Student: The target is LexA repressor, and the starting binder is an antibody Fv, each chain numbered sequentially from its first residue.
Target sequence: MKKALTRKQEESYQCILRYTNEHGYPPTIREFGKLIGVKSTSSAFSRIKQLELNGYIRRIPASPRAIEIL
Starting binder, heavy-chain and light-chain: VH: QVQLVQSGAEVKKPGESVKVSCKASGYTFTSYNIHWVRQAPGQGLEWMGWIDPSDGFIQYNEKFKGRVTITADKSTSTAYMELSSLRSEDTAVYYCARGKAVPAYWGQGTTVTVSS VL: DIQMTQSPSSLSASVGDRVTITCKASQNIHKFLAWYQQKPGKAPKLLISSASKLQSGVPSRFSGSGSGTDFTLTISSLQPEDFATYFCQQGIGYTRTFGQGTKVEIK

The predicted pose of the binder on its target:
């Protein structure tokens, strides 16, 4: 079940959708961090965890590309 | 003008391998993915996998697990698909196609016939 | 894995008819859906990407609609060159899946 996103979470989600449209697959977490302008991977991870908890993505363990759009 | 030119038809016996080439021209080879799609006689389209030539990211259809190898040579702008341990049901036309999210520009197809 | 189911599997129609083909995804694919036309002995041709974006050079009688799981390809007035097999294809995530195809035949 998807939950409502905050404005920043929604912007982050749209960045993932846009990247996927442009490249054919979702970004890595590192690439995602660059897209949203954060300098630390922990900030990128926090945003990804929120999107996952809210039902918009799933992380794929042990994959070179970790993000799956739901 | 975007072009994908594939290698010629192949006749193989069960247990052998086939390697199909796909030479790309008319665009920057590393800017798009190369998809491989096959079509058995009278059947629908079956996606086999893709490669992103820019960094070598590859995804395979699990159905072909262990039998398909997709590669790309940036210096020649050529993608390759090798299918091993061939069976009669691998008889098909094999296409390469350039695209991002979806295969958009298609090669002419390569007929592979597997018969005893 | 995402299954794509087309309806109908085949249809017969006359020149000038409005033709509608549907495609159903087994899960949400947002607007990541493409439509292809294939004539015998030829490679498929991309008609529509992103559910509704008409490709350059494709006649305006072709249109696509839908999002989520339910998608439609419409040919507003069928022409002789439109007798072909049509495929949908999901483009979300890391794998791709085609529908089984819809053959459009002359009545």
Every structure and binding effect discussed here is a computer's prediction, not a measurement. I wonder if you could help me understand the effect of light-chain F32H + light-chain Y94F on how well the binder recognises the target.

Tutor: Recognition is predicted to suffer badly, so the starting design remains the parent. In it, F32 in CDR-L1 rests on target T20 and N21. Y94 in CDR-L3 lies against target Y25, P26, I60, R65 and I67, and its side chain hydrogen-bonds to the backbone of I67. The candidate's modelled pose is too uncertain to read new contacts. One likely factor is that phenylalanine has no hydroxyl to make Y94's hydrogen bond, but the two substitutions can't be separated.

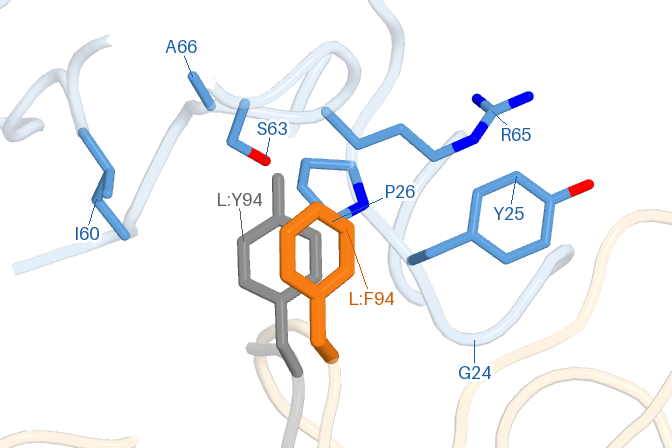
Light-chain Y94F, with the old side chain in gray, the new one in orange and target residues including Y25, P26, I60 and R65 in blue. Each close-up shows one of several predicted models, with close polar atoms joined by dashes; the text follows the consensus of the predictions, so the two can differ.

Student: Could heavy-chain W50H + light-chain I92W cost the binder some of its grip on the target?

Tutor: Yes, the grip is predicted to loosen greatly, and the parent stays. Heavy-chain W50, in CDR-H2, lies against target Y25, while light-chain I92, in CDR-L3, sits on target I69. No reliable pose shows what replaces those contacts. Histidine is smaller and more polar than tryptophan, and tryptophan is much bulkier than isoleucine, so either swap may fit poorly.

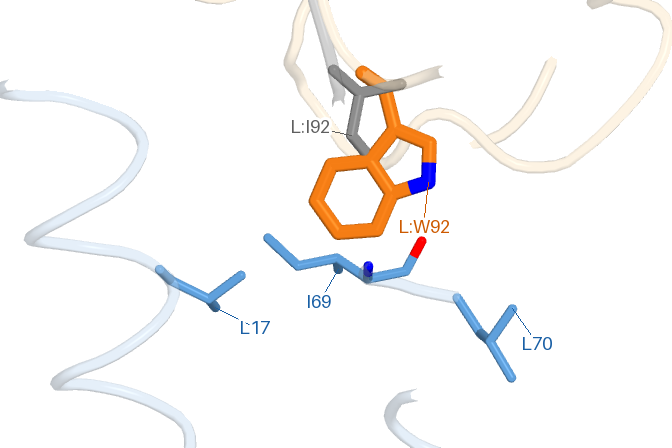
Light-chain I92W laid onto the parent's pose, near target L17, I69 and L70.

Student: Assume heavy-chain D55E were introduced. Is binding to the target predicted to drop?

Tutor: No, it's predicted to rise, and E55 joins the parent. D55, in CDR-H2, forms a salt bridge with target R65. E55 keeps that salt bridge but also comes near target E31, which carries the same negative charge. The contacts don't explain the gain: the one new feature should, if anything, be unfavourable. Since this substitution is alone, though, the predicted benefit belongs to it.

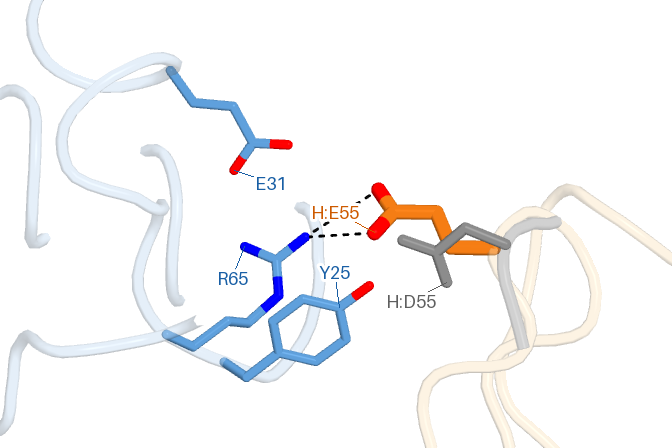
Heavy-chain D55E beside target Y25, E31 and R65.

Student: I wonder if you could help me understand the effect of heavy-chain D52T + heavy-chain A101G + light-chain G93E + light-chain Y94N on recognition.

Tutor: Recognition is predicted to suffer badly, and the parent is unchanged. Heavy-chain D52 hydrogen-bonds to target Y25 and rests on it. Heavy-chain A101, in CDR-H3, and light-chain G93 make only slight contacts, around target G24 to P26. Y94 has the broad contact already described. The new arrangement can't be modelled with confidence, but asparagine has no aromatic ring to cover that surface, which may be part of the trouble.

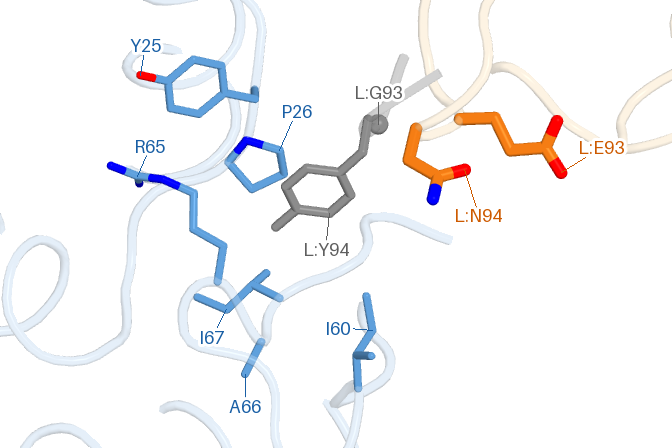
Light-chain Y94N and G93E laid onto the parent's pose, near target Y25, P26, I60, R65 and I67.

Student: Could heavy-chain F57I + light-chain F32L cost the binder some of its grip?

Tutor: Yes, the grip is predicted to loosen, so neither is kept. This pose is readable. I57, in CDR-H2, still touches target Y25 and R65, as F57 does. L32 keeps N21 but loses T20. Light-chain H30 gains target Y13 and L17, and heavy-chain A101 gains N21, yet E55 loses its salt bridge with R65. That lost charge pairing probably outweighs the gains, though the pair of substitutions can't be split.

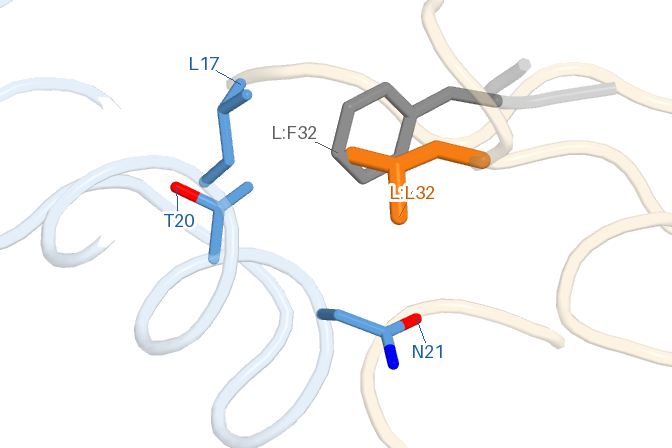
Light-chain F32L near target L17, T20 and N21.

Student: Assume heavy-chain D52E + heavy-chain F57S + light-chain F32E + light-chain Y94I were introduced. Is binding predicted to drop?

Tutor: Yes, it's predicted to drop sharply, and the parent holds. All four positions touch the target in the parent: D52 and F57 meet Y25, F32 meets T20 and N21, and Y94 spans Y25 to I67. The new contacts can't be trusted. Serine and isoleucine both lack the aromatic rings they replace, which plausibly weakens the contact, but no single substitution can be blamed.

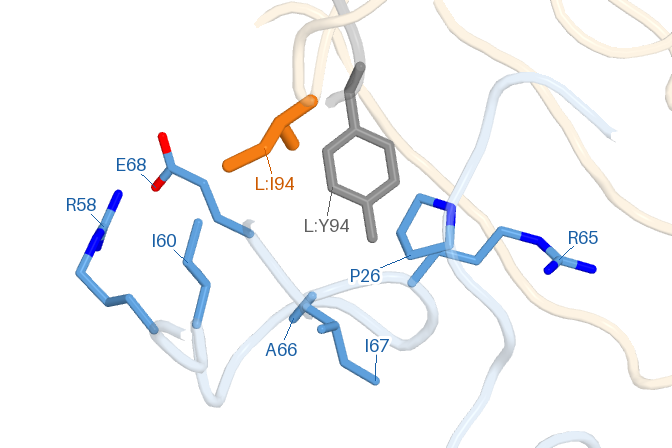
Light-chain Y94I near target P26, I60, R65, I67 and E68.

Student: What of heavy-chain D52P + heavy-chain E55S + heavy-chain F57Y + light-chain G93S? How well is the target recognised then?

Tutor: Recognition is predicted to suffer, and the parent stays. P52 still touches target Y25 but loses the hydrogen bond. S55 makes only slight contact with R65, where E55 has a salt bridge. Y57 trades Y25 for P64 while keeping R65, and S93 loses G93's faint contacts. Light-chain Y94 also lets go of Y25 and P26, while H30 moves from I69 to Y13 and L17. Serine has no charge to pair with R65, a likely contributor among several.

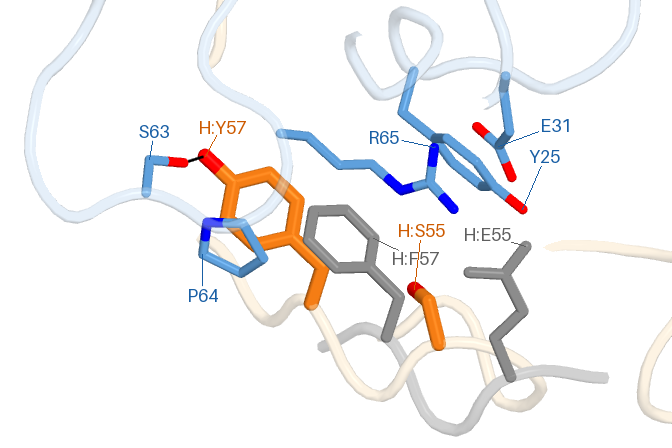
Heavy-chain F57Y and E55S near target Y25, E31, P64 and R65.

Student: Could heavy-chain N33E + light-chain I92N cost the binder some of its grip?

Tutor: Yes, a large loss of grip is predicted, and the parent remains. N33, in CDR-H1, hydrogen-bonds through its side chain to the backbone of target H23, and I92 rests on target I69. The candidate's own pose is unclear. Polar asparagine is a poor match for greasy I69, and glutamate brings a negative charge to position 33; either may matter.

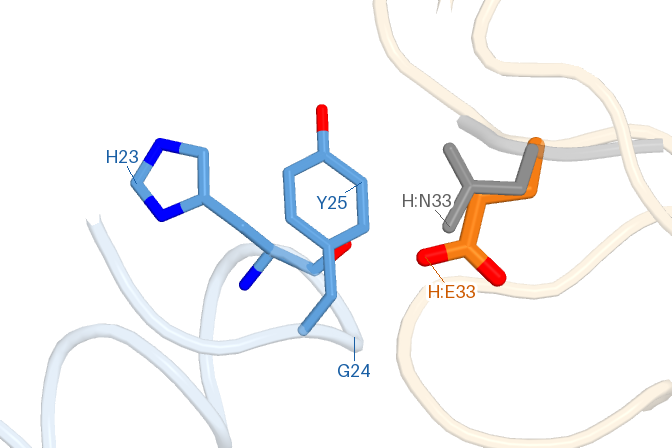
Heavy-chain N33E laid onto the parent's pose, near target H23, G24 and Y25.

Student: Assume heavy-chain E55T + light-chain Y94W were introduced. Is binding predicted to drop?

Tutor: Yes, and by a wide margin, so the parent is kept. E55 pairs with target R65, and Y94 combines its broad contact with the hydrogen bond to I67's backbone. What the new residues do is not resolved. Threonine is uncharged and can't form the salt bridge, which may account for some of the loss; tryptophan's share is unknown.

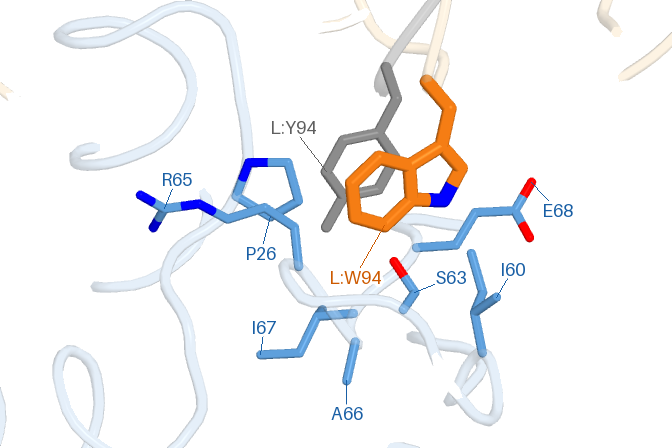
Light-chain Y94W near target P26, I60, R65, I67 and E68.

Student: I wonder how light-chain T95R, on its own, affects recognition of the target.

Tutor: Recognition is predicted to look essentially the same, and the parent keeps T95. Neither T95, in CDR-L3, nor R95 holds a steady contact with the target. Light-chain H30 shifts from I69 to Y13, with no clear net effect. A side chain that doesn't meet the target would be expected to matter little.

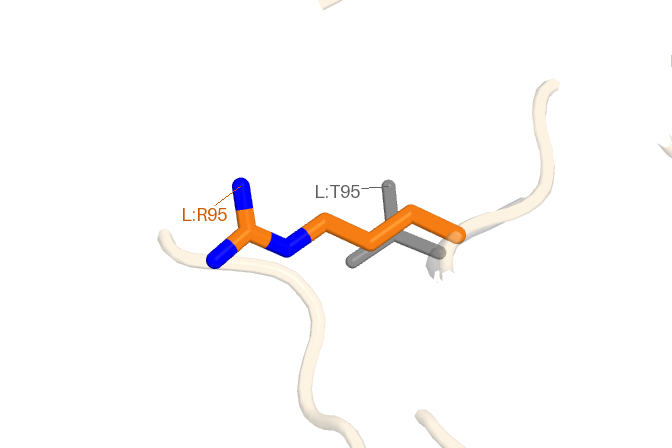
Light-chain T95R, with no target residue close enough to be drawn.

Student: Could light-chain F32L + light-chain G93E cost the binder some of its grip?

Tutor: Yes, the grip is predicted to loosen greatly, and the parent stands. F32 rests on target T20 and N21; G93 only grazes G24, Y25 and P26. The modelled pose is too doubtful to compare. L32 came with a smaller loss beside F57I, so the bulky, charged E93 is a reasonable suspect here, though not a proven one.

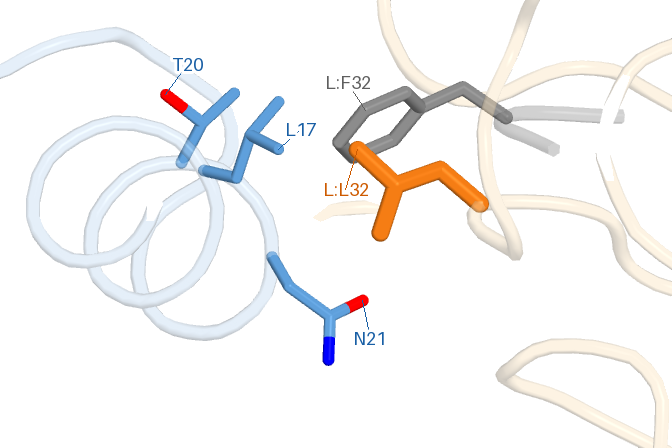
Light-chain F32L near target L17, T20 and N21.

Student: Assume heavy-chain N33G + heavy-chain F57R + light-chain Q27L + light-chain Y94H were introduced. Is binding predicted to drop?

Tutor: Yes, it's predicted to drop sharply, with no change of parent. N33 gives up its hydrogen bond to H23's backbone, since glycine has no side chain to make it. F57 and Y94 both lie against the target, while Q27, in CDR-L1, makes only slight contact with E68. The new pose is unreliable. R57 would put a positive charge near target R65, a probable source of repulsion, but four changes are tangled together.

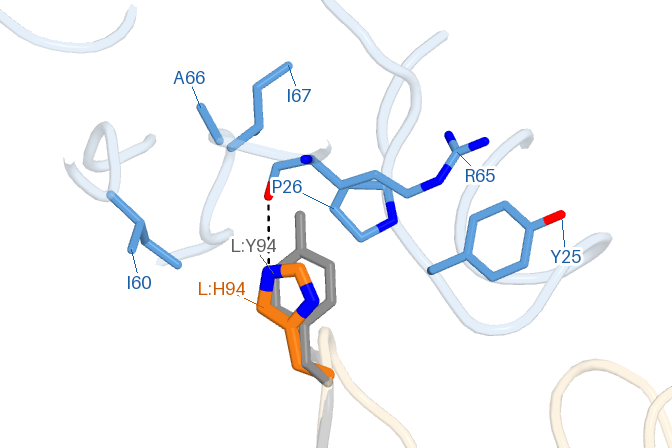
Light-chain Y94H near target Y25, P26, I60, R65 and I67.

Student: How is recognition affected by heavy-chain N33L + heavy-chain F57Y?

Tutor: Recognition is predicted to improve, and both substitutions enter the parent. L33 loses N33's hydrogen bond to H23's backbone but lies against target G24 and Y25. Y57 keeps F57's contacts with Y25 and R65. Elsewhere, W50 leaves G24, and light-chain H30 swaps I69 for Y13 and L17. The new nonpolar contact from L33 may be what helps, though Y57 arrives with it.

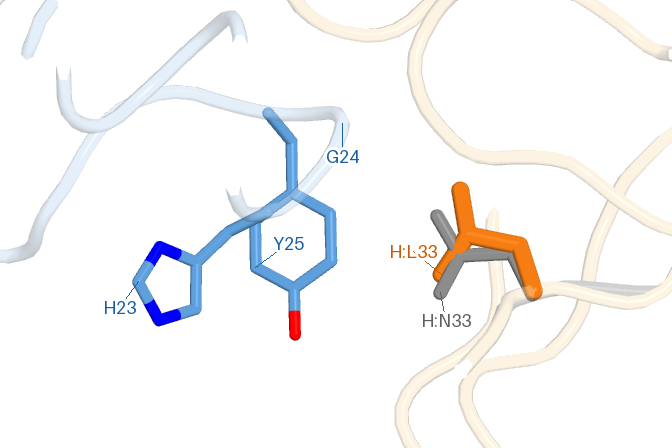
Heavy-chain N33L near target H23, G24 and Y25.

Student: Could heavy-chain L33F + heavy-chain K100G cost this new parent some of its grip?

Tutor: Yes, a large loss is predicted, so L33 and K100 stay. L33 rests on target G24 and Y25. K100, in CDR-H3, lies against E22 and H23 and hydrogen-bonds to E22's backbone. The replacement contacts can't be read with confidence. Glycine has no side chain to reproduce any of lysine's contacts, a likely cost, but F33 may also contribute.

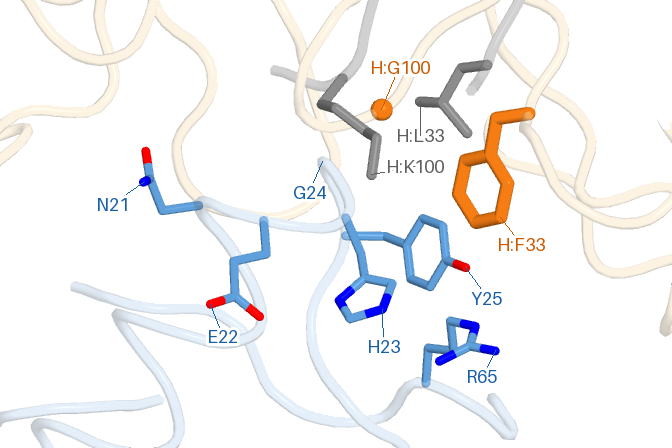
Heavy-chain K100G and L33F near target N21, E22, H23, G24 and Y25.

Student: Assume light-chain K31S were introduced. Is binding predicted to drop?

Tutor: No, it's predicted to stay level, and the parent keeps K31. Neither lysine nor serine at this CDR-L1 position has a steady contact with the target, which probably explains why even losing a positive charge changes little.

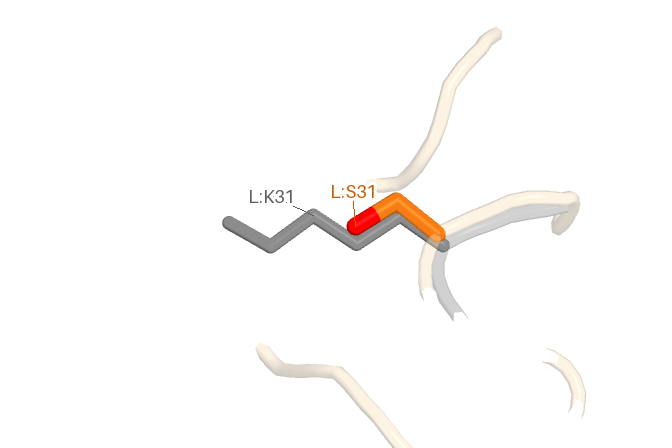
Light-chain K31S, with no target residue close enough to be drawn.

Student: I wonder what heavy-chain Y57F + heavy-chain A101T + light-chain G93S + light-chain T95R do to recognition.

Tutor: Recognition is predicted to improve, and all four are carried forward. F57, the starting residue restored, keeps Y25 and R65 and adds P64. T101 rests on target N21, where A101 only grazed G24. S93 and R95 have no steady contact. There are losses too: K100's hydrogen bond to E22's backbone, H30's to L70's backbone, and Y94's contact with R65, though Y94 gains E68. The added contacts at 57 and 101 may outweigh these, but the gain can't be assigned to one substitution.

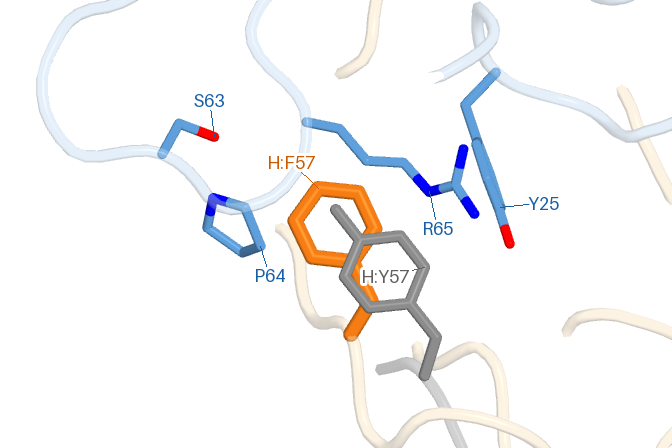
Heavy-chain Y57F near target Y25, S63, P64 and R65.

Student: So which design is best overall, and what does this target want from a binder?

Tutor: That last candidate is the best, predicted to bind far better than the starting design. It differs by heavy-chain N33L, D55E and A101T, and light-chain G93S and T95R.
Final binder, heavy-chain and light-chain: VH: QVQLVQSGAEVKKPGESVKVSCKASGYTFTSYLIHWVRQAPGQGLEWMGWIDPSEGFIQYNEKFKGRVTITADKSTSTAYMELSSLRSEDTAVYYCARGKTVPAYWGQGTTVTVSS VL: DIQMTQSPSSLSASVGDRVTITCKASQNIHKFLAWYQQKPGKAPKLLISSASKLQSGVPSRFSGSGSGTDFTLTISSLQPEDFATYFCQQGISYRRTFGQGTKVEIK

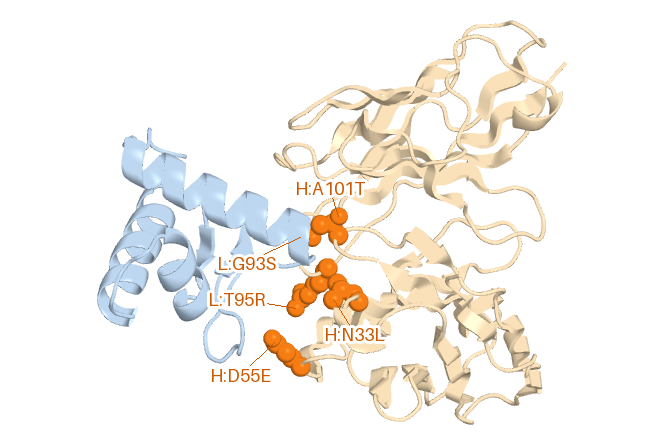
The whole final complex, target in pale blue and binder in pale orange, with side chains that differ from the start as orange spheres.

Tutor: The predictions favor an aromatic, nonpolar surface around target Y25, with a negative charge facing R65. On the heavy-chain, keep W50 and D52 against Y25, and glutamate at 55, the clearest single gain. Position 57 favors phenylalanine or tyrosine; isoleucine, serine and arginine appear only in losing candidates. Leucine at 33 looks promising, and K100 is best left alone.

On the light-chain, keep Y94: phenylalanine, asparagine, isoleucine, tryptophan and histidine all coincide with large predicted losses, though never alone. Keep F32 near T20 and N21, and nonpolar I92 on I69. Avoid glutamate at 93; serine there appears in both a losing and a winning candidate. Positions 31 and 95 seem tolerant, as single substitutions there change little. Most other lessons come from combined substitutions, so treat them as leads to test one at a time.